# Reading the interface between an antibody Fv and a bacterial toxin

The surface this antibody covers combines a helical stretch rich in positive charge, a neighboring set of strands bearing nonpolar and histidine side chains, and the loops around them. It belongs to a toxin from the Terrabacteria group, and the sequence shown may be one domain of that protein. All structures and binding changes described here are a computational model's predictions, not observations.

Target sequence: MPFGDVVVDPRVSKRHPDVSEHSVHVAWSNVVRFMPREGTDPLRYVAVGYDERGRLLEMVAVLDESDRWHVFHAMKATPKVLHELMLL

Starting Fv: VH: QVQLVQSGAEVKKPGASVKVSCKASGYTFTDLAINWVRQAPGQGLEWMGEIFISIGVTYYDEKFQGRVTMTRDTSISTAYMELSRLRSDDTAVYYCARGDEEEDIYPAYWGQGTTVTVSS VL: DIQMTQSPSFLSASVGDRVTITCRASQSISTALAWYQQKPEKAPKRLIYKASTLSSGVPSRFSGSGSGTEFTLTISSLQPEDFATYYCQQLYLDLSTFGQGTKLEIK

Modelled complex:
Amino acid sequence: MPFGDVVVDPRVSKRHPDVSEHSVHVAWSNVVRFMPREGTDPLRYVAVGYDERGRLLEMVAVLDESDRWHVFHAMKATPKVLHELMLL
Amino acid sequence: QVQLVQSGAEVKKPGASVKVSCKASGYTFTDLAINWVRQAPGQGLEWMGEIFISIGVTYYDEKFQGRVTMTRDTSISTAYMELSRLRSDDTAVYYCARGDEEEDIYPAYWGQGTTVTVSS
Amino acid sequence: DIQMTQSPSFLSASVGDRVTITCRASQSISTALAWYQQKPEKAPKRLIYKASTLSSGVPSRFSGSGSGTEFTLTISSLQPEDFATYYCQQLYLDLSTFGQGTKLEIK
């Protein structure tokens, strides 16, 4: 799992009401796969991990100026992201 | 009082670029994303993209991918949208917009619009 | 991408009428939908967010409903100032989209 503090962007739960800030924190601590998304600026990292309900969540984050993981996207994992992470 | 003040009208030739500015006041600029939306004459609203001011992350609609760049300068509370390789169907009014305290992801405050005309 | 289709594209109604505008998403967007009113040569005004929550300062004759793929904006008693074009917007995905608009004329 990636080391460092995690900040969950408020937009995550506003776009996906079934994904709470707590769900993201748990899924981040249970990351299965974590990879940089090459060519992005700032550099985006895509990850999948299991939340407190056992759901596999996809997450996208950047390192902020304080070296915290700022997660700005999270939802139930999609086939597209699982393919990107070489899990399908 | 929240204000988004955009740069003035532009007339461009096909193949040129345009950079529209959006100066924010009346709130902490880094707290919210800025959306860019355009509207061609007699047409509907077209979402172009957004920029998360605090972290610099952008999302662009696929129609504009490769031609649009959204940036910000936090020292002067200003967001920018640059559209390159202009063509006549890029003629439109371009808006910047943000959410409000009530709901921050759904645009509520809009700039006055910037008319960009692309003609040969 | 999520396509948003509004119906009807054009609507003519009288003052006092009940008017309904529908927005259909190509896939489920839960409740991540907003409605906007736009008058000629003006920026859009947000009426409804989260499918059914009325924005502050918007008259109570406006209401929104729906979830998933089908959403409705209702004006319970049409007023002369409601002449405008109405748009829906989805914000479920990171790439947002607007519906094509519904032009409402008052007779």
């Amino acid at each position: 799992m990636p080391f460092g503090d995690v900040v969950v962007d408020p937009r995550v739960s506003k776009r996906h009401p079934d994904v709470s800030e707590h769900s993201v924190h748990v899924a981040w601590s249970n990351v299965v796969r974590f990879m940089p998304r090459e060519g992005t600026d700032p550099l985006r990292y895509v990850a999948v991990g299991y939340d407190e309900r056992g759901r596999l969540l996809e997450m996208v984050a950047v390192l902020d100026e304080s070296d915290r993981w700022h997660v700005f996207h999270a939802m139930k994992a999609t086939p597209k992201v699982l393919h990107e992470l070489m899990l399908l | 009082q929240v204000q988004l003040v955009q740069s003035g009208a532009e007339v461009k030739k096909p193949g040129a670029s345009v950079k529209v500015s959006c100066k924010a006041s009346g709130y902490t600029f880094t707290d919210l994303a800025i959306n860019w939306v355009r509207q061609a004459p007699g047409q509907g609203l077209e979402w172009m993209g957004e920029i998360f001011i605090s972290i610099g992350v952008t999302y662009y609609d696929e129609k504009f991918q490769g031609r649009v760049t959204m940036t910000r300068d936090t020292s002067i509370s200003t967001a920018y949208m640059e559209l390159s390789r202009l063509r006549s169907d890029d003629t439109a009014v371009y808006y910047c917009a943000r959410g409000d305290e009530e709901e921050d992801i759904y645009p509520a405050y809009w700039g006055q619009g910037t008319t960009v005309t692309v003609s040969s | 991408d999520i396509q948003m289709t509004q119906s009807p594209s054009f609507l003519s109604a009288s003052v006092g009428d009940r008017v309904t505008i529908t927005c259909r998403a190509s896939q489920s967007i839960s409740t991540a939908l907003a409605w906007y009113q736009q008058k000629p040569e003006k920026a859009p005004k947000r009426l409804i967010y989260k499918a059914s929550t009325l924005s502050s300062g918007v008259p109570s004759r406006f209401s929104g409903s729906g979830s998933g793929t089908e959403f409705t904006l209702t004006i319970s008693s049409l007023q002369p100032e409601d002449f405008a074009t109405y748009y829906c917007q989805q914000l479920y995905l990171d790439l947002s989209t607007f519906g094509q608009g519904t032009k409402l004329e008052i007779k």

Binder residues are marked VH or VL, and unmarked residues belong to the target. Numbering runs sequentially along each chain rather than following an antibody convention.

In the starting design, VH E50 forms salt bridges with R11 and R15 of the helix, while nonpolar residues of CDR-H2 cover the strands around F72. CDR-H3 meets R11 and K14, and CDR-L3 meets R15, H16 and H73. Each candidate is made from the running best and compared with it, beginning with this design.

## The basic helix and its borders

What does VH F52→I do, trading an aromatic ring in CDR-H2 for a smaller, branched side chain?

It is predicted to improve binding greatly, and the candidate becomes the running best. Isoleucine lies against R11 and F72 just as phenylalanine did, so the contacts alone do not explain the gain. The smaller side chain may fit more comfortably between those neighbors while keeping the site nonpolar.

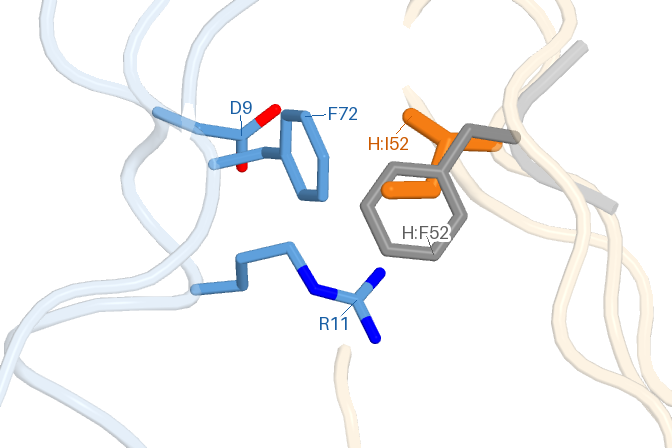
VH F52→I beside D9, R11 and F72, with the old side chain in gray, the new one in orange and target residues in blue. The close-ups each come from a single predicted structure, whose polar contacts are dashed; some don't hold up in repeat predictions, and the text doesn't count them.

How does the design respond to VL L91→W in CDR-L3?

This candidate underperforms in silico, so leucine stays. The backbone of VL L91 hydrogen-bonds to R15, whereas tryptophan rests against that arginine without the bond. The backbone bond from VL L93 to R15 also disappears, as does the contact of VH I105 with R11. The large ring probably disturbs how the loop sits around R15.

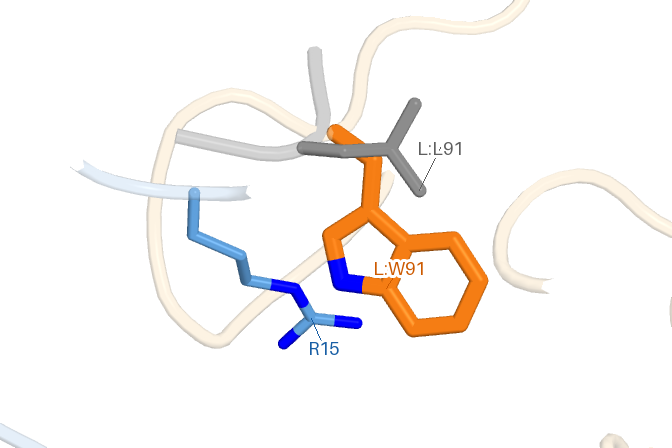
VL L91→W shown with target R15.

What follows when VH E103→L in CDR-H3 is paired with VL L93→S in CDR-L3?

The calculation favors the pair, and both edits are carried forward. VH E103 lay against K14, but leucine finds no stable partner, and VH D104 loses its packing and salt bridge with K14. Serine preserves the backbone hydrogen bond to R15. These contacts offer no clear reason for the gain, and neither edit can be credited alone.

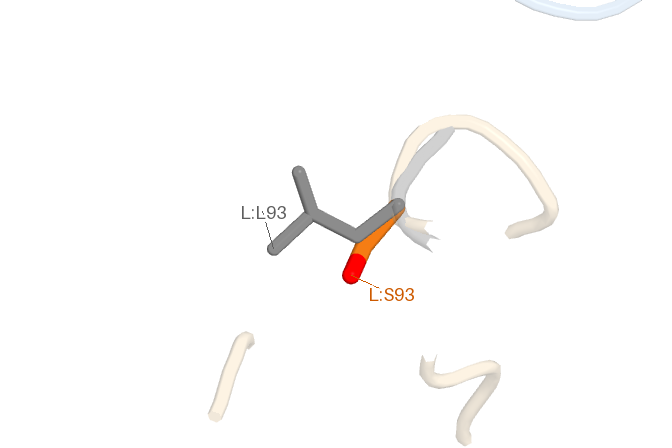
VL L93→S, with no target residue near enough to be drawn.

Suppose VH I105→L in CDR-H3 comes together with VL L91→S. How does the candidate fare?

It is predicted to impair binding severely, and neither edit is kept. In the running best, VH I105 touches R11, K14 and R15. Leucine lets go of R11, which now forms a salt bridge with VH D104, while serine retains the backbone bond to R15. Either the altered branching at VH 105 or the loss of nonpolar bulk at VL 91 could be responsible.

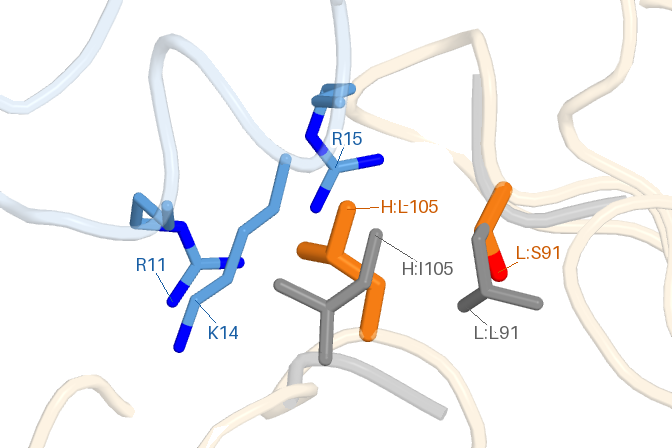
VH I105→L and VL L91→S alongside R11, K14 and R15.

What is the effect of VH V57→E in CDR-H2 combined with VL D94→R in CDR-L3?

The combination is predicted to be highly damaging and is dropped. Valine sat against P42, V62 and F72, and aspartate made a salt bridge with R15 and a hydrogen bond with H73. The model cannot place the edited antibody reliably, so its contacts are unknown. A charge on a nonpolar patch and an arginine facing another arginine are both plausible causes.

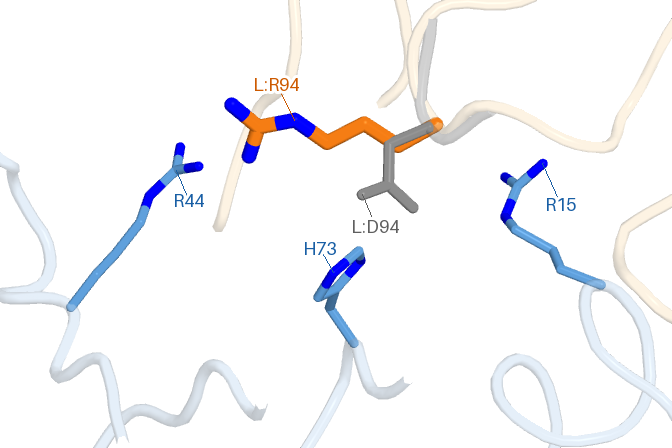
VL D94→R, laid onto the running best's pose, with R15, R44 and H73.

Back in CDR-H3, what difference does VH L103→F make?

The edit is predicted to be tolerated, with no clear change, and the running best keeps leucine. Phenylalanine reaches K14, where leucine had no lasting contact, and VL Y92 gains a hydrogen bond to H16. Added contacts evidently need not add predicted affinity.

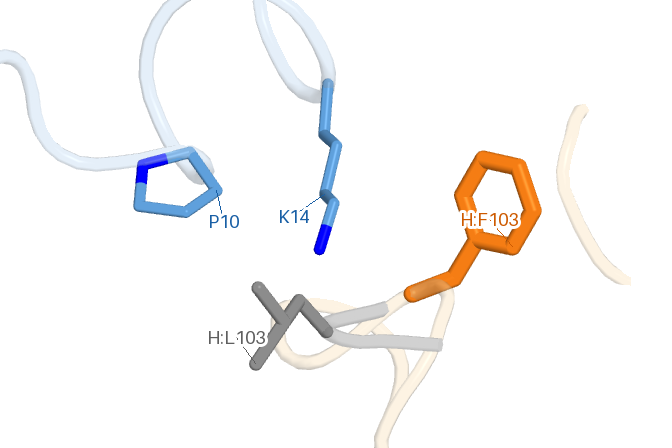
VH L103→F near P10 and K14.

## CDR-H2 and CDR-L3 across helix and strands

How do VH I52→D and VH I55→F behave together?

They are strongly disfavored by the calculation, so both isoleucines remain. Aspartate only grazes R11 and leaves F72. Phenylalanine keeps H70 but exchanges V62 and F72 for D64. New contacts elsewhere, including a salt bridge from VH D104 to K14, do not compensate. Reduced cover of the nonpolar strand surface is a likely cause, though the blame cannot be divided between the edits.

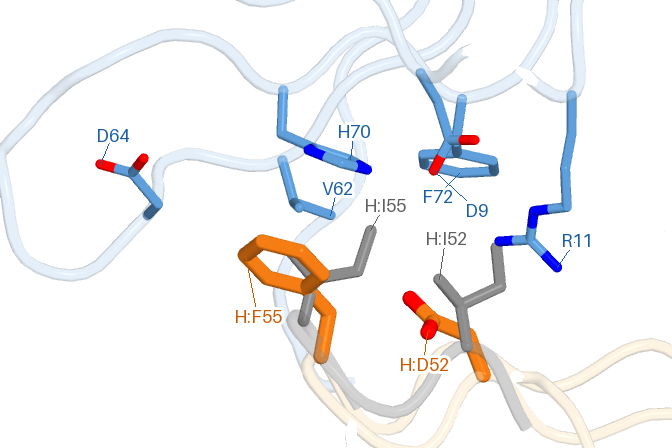
VH I52→D and VH I55→F among D9, R11, V62, D64, H70 and F72.

What happens when VH E50→R reverses a charge in CDR-H2?

The candidate underperforms badly in silico and is set aside. Glutamate paired with R11 and R15, and the arginine variant yields no trustworthy arrangement of the complex. A long, positive side chain would be expected to repel the very residues that glutamate attracted.

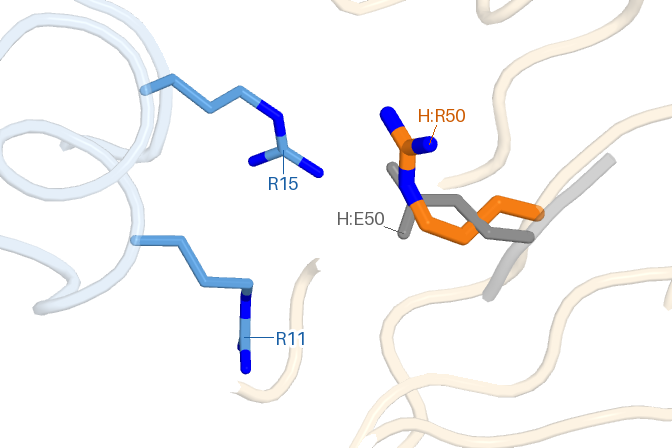
VH E50→R shown with R11 and R15.

And VH E50→Q, which is neutral and close to glutamate in shape?

This edit is also predicted to impair binding greatly, and glutamate stays. Glutamine hydrogen-bonds to R11 but cannot form salt bridges. VL D94 picks up a salt bridge with R11 and packing against R15 without rescuing the candidate. Taken together, the variants at VH 50 suggest that the negative charge itself matters.

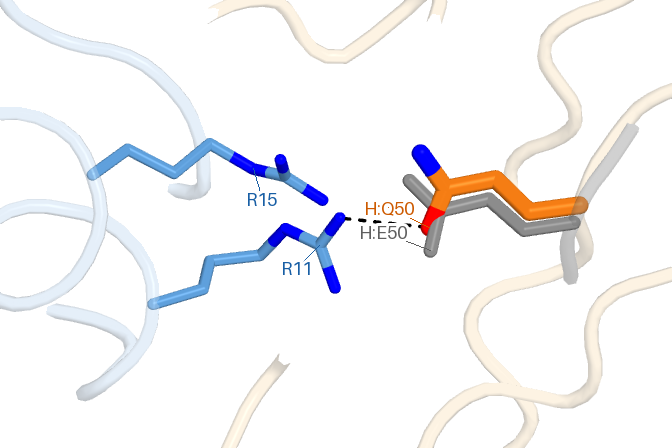
VH E50→Q shown with R11 and R15.

How does an acid-to-amide edit play out in CDR-L3, with VL D94→Q?

The calculation disfavors it, leaving the running best unchanged. Glutamine keeps the hydrogen bond to H73 and also leans against that residue, but the salt bridge with R15 is gone. Contact with the histidine seems not to replace the charge pair.

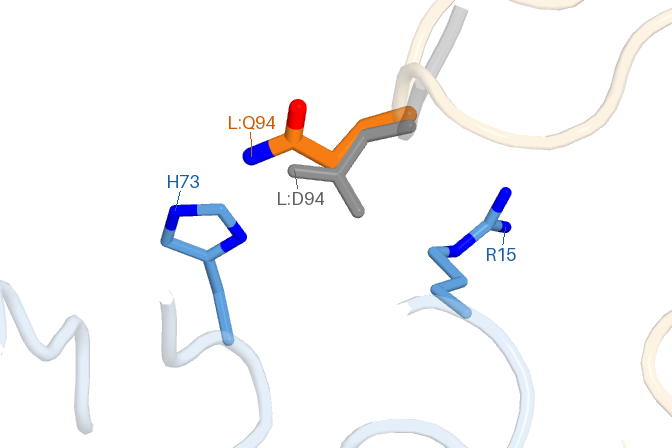
VL D94→Q beside R15 and H73.

What comes of giving a CDR-H2 glycine a side chain, with VH G56→M?

The candidate performs about equally in silico, and glycine is retained. Glycine only brushes P42, and methionine does little more against D41 and P42. VH V57 loses its contact with P42, while VL Y92 gains a hydrogen bond to H16. The position appears to lie at the rim, where there is room but little to hold.

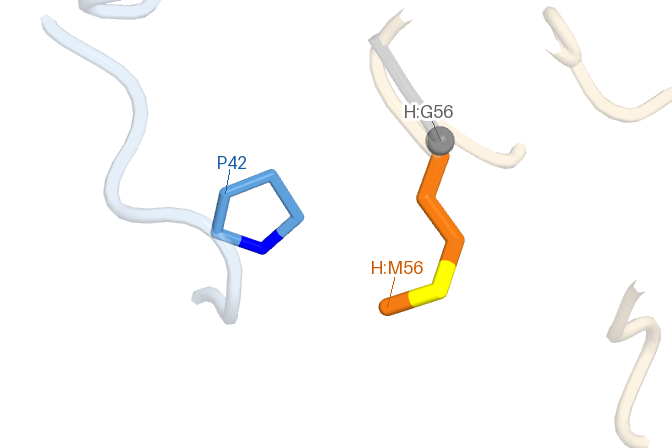
VH G56→M next to P42.

How does VL L91→W fare now that the running best carries VH L103 and VL S93?

Here it is predicted to be severely damaging, and it is again discarded. Tryptophan once more swaps the backbone hydrogen bond to R15 for packing, and VH I105 again loses R11. This time VL Y92 also stops resting on H16, and VL D94 loses its hydrogen bond to H73. In both settings, the ring seems too bulky for the surrounding contacts to survive.

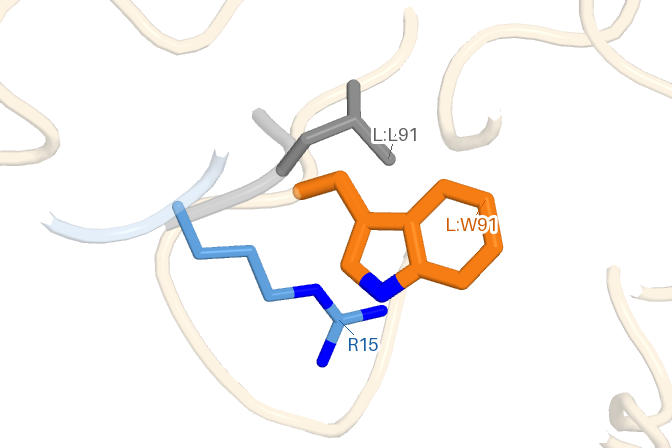
VL L91→W in this candidate, drawn with R15.

What does VH T58→Q do where CDR-H2 meets a target loop?

It is predicted to be neutral, and threonine stays. Either residue hydrogen-bonds to R44 through its backbone, which probably explains why this change of side chain matters little. VL D94 gains packing against H73, with no evident benefit.

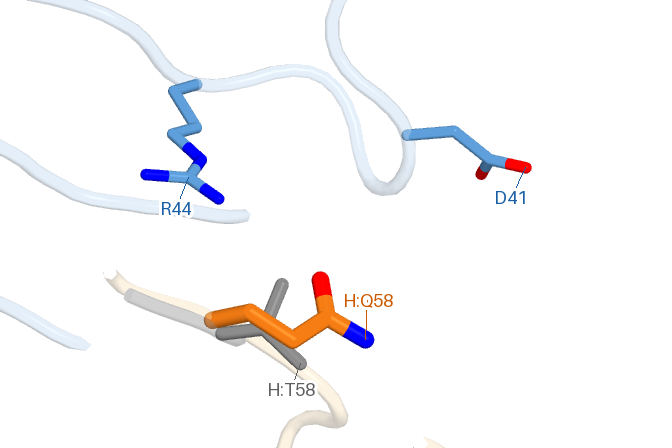
VH T58→Q near D41 and R44.

What if VH I55→K places a positive charge over the strands?

The edit is heavily disfavored by the calculation and is not kept. Isoleucine covered V62, H70 and F72. Lysine touches V62, D64 and H70 and even forms a salt bridge with E65, but it leaves F72. The earlier candidate with phenylalanine here also lost F72, which suggests that compact nonpolar contact with this ring is worth more than the new charge pair.

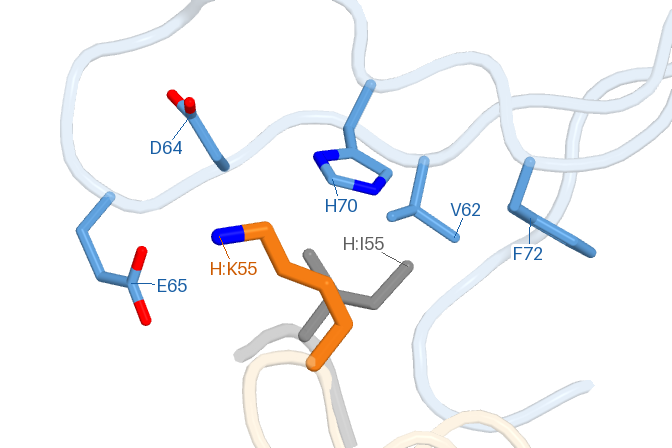
VH I55→K among V62, D64, E65, H70 and F72.

How does a small polar side chain serve in CDR-L3, with VL D94→S?

Serine is predicted to impair binding, so aspartate remains. It makes only glancing contact with R15 and H73, in place of aspartate's salt bridge and hydrogen bond. It lacks the charge for the arginine and is probably too short for the histidine.

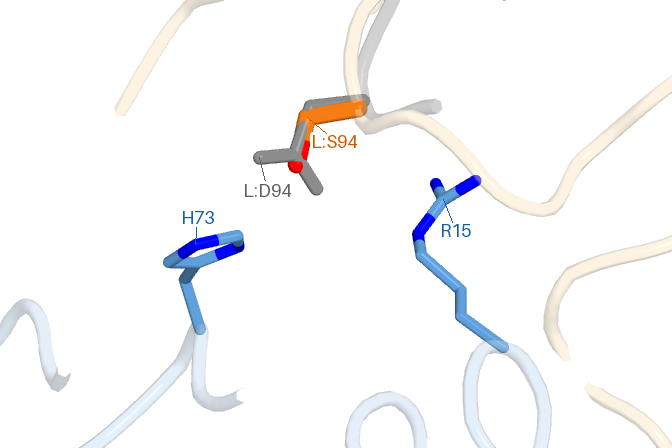
VL D94→S beside R15 and H73.

What about an aromatic side chain at the same place, VL D94→Y?

This candidate underperforms in silico by a wide margin and is dropped. Tyrosine lies against H73 but reproduces neither of aspartate's polar bonds. Glutamine, serine and tyrosine all give up the salt bridge with R15, pointing to a shared cause, and tyrosine's bulk may add a further cost.

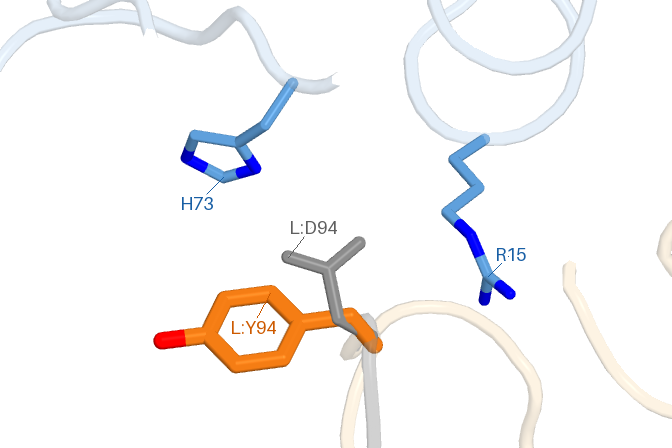
VL D94→Y beside R15 and H73.

## The CDR1 loops and nearby contacts

What is the result of VL A32→V, a modest enlargement in CDR-L1?

The edit is predicted to be advantageous and joins the running best. Alanine scarcely reached R15, whereas valine nestles against R15 and P17, and VL Y92 gains a hydrogen bond to H16. That bond also appeared in candidates that fared no better or much worse, so filling the space beside R15 and P17 is the likelier explanation.

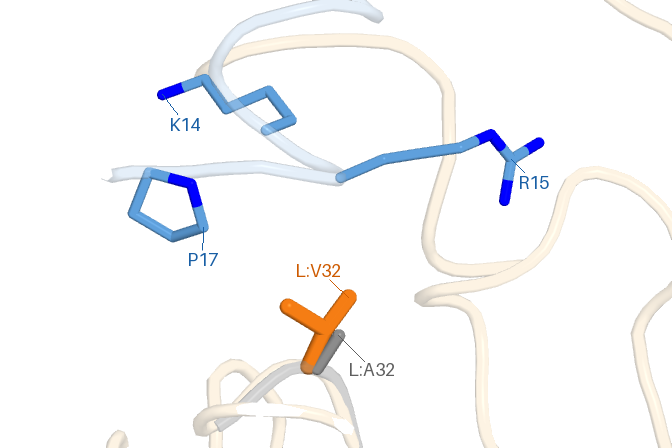
VL A32→V with K14, R15 and P17.

How does the interface take VH A33→Y in CDR-H1 together with VH V57→Y in CDR-H2?

The pair is predicted to impair binding sharply, and neither edit is kept. Alanine hardly touched R11, while its replacement lies against D9 and R11 and hydrogen-bonds to D9. Tyrosine at VH 57 keeps F72 and engages R44 but abandons P42 and V62, and VH T58 loses its backbone bond to R44. New bonds from VH L103 to K14 and VL D94 to R11 do not make up the difference. The rings may crowd the interface, although neither is tested alone.

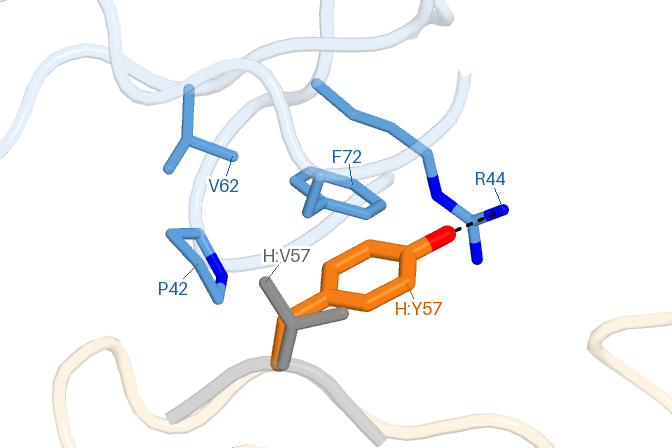
VH V57→Y among P42, R44, V62 and F72.

## The whole interface

The best design overall carries VH F52→I, VH E103→L, VL A32→V and VL L93→S. It far outperforms the starting design in silico, and its interface is modelled with confidence.

Its sequence: VH: QVQLVQSGAEVKKPGASVKVSCKASGYTFTDLAINWVRQAPGQGLEWMGEIIISIGVTYYDEKFQGRVTMTRDTSISTAYMELSRLRSDDTAVYYCARGDEELDIYPAYWGQGTTVTVSS VL: DIQMTQSPSFLSASVGDRVTITCRASQSISTVLAWYQQKPEKAPKRLIYKASTLSSGVPSRFSGSGSGTEFTLTISSLQPEDFATYYCQQLYSDLSTFGQGTKLEIK

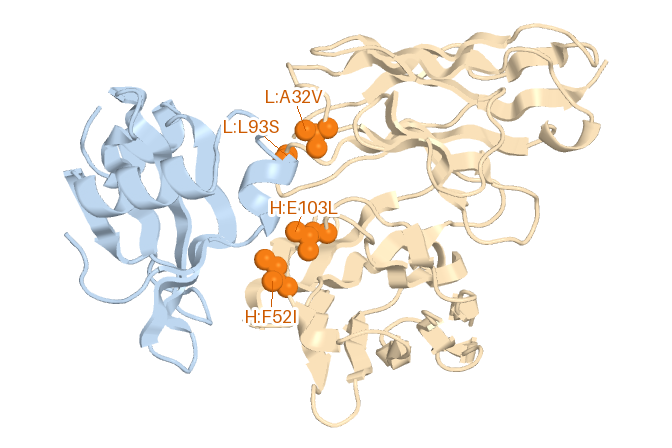
The whole final complex, with the target in pale blue, the binder in pale orange and side chains that differ from the start as orange spheres.

At the basic helix, the predictions favor acidic side chains in particular places: glutamate at VH 50 facing R11 and R15, and aspartate at VL 94 facing R15 and H73. Acid is not needed everywhere, since the best design does without it at VH 103. Around these charges, the favored design has moderately sized nonpolar residues, with VH I105 along R11, K14 and R15, and VL V32 against R15 and P17. The backbones of VL L91 and VL S93 hold R15, while VL Y92 meets H16.

Over the strands, the predictions favor compact, branched nonpolar side chains at VH 52, VH 55 and VH 57, which surround F72 together with VH Y59. The evidence for VH 57 and VH 105 comes only from paired edits. VH 56, VH 58 and VH 103 appear more permissive.

The calculations argue against neutralizing or reversing the acids at VH 50 and VL 94, putting large rings at VL 91 or VL 94, and bringing charge onto the patch around F72, even when the edit offers a new salt bridge.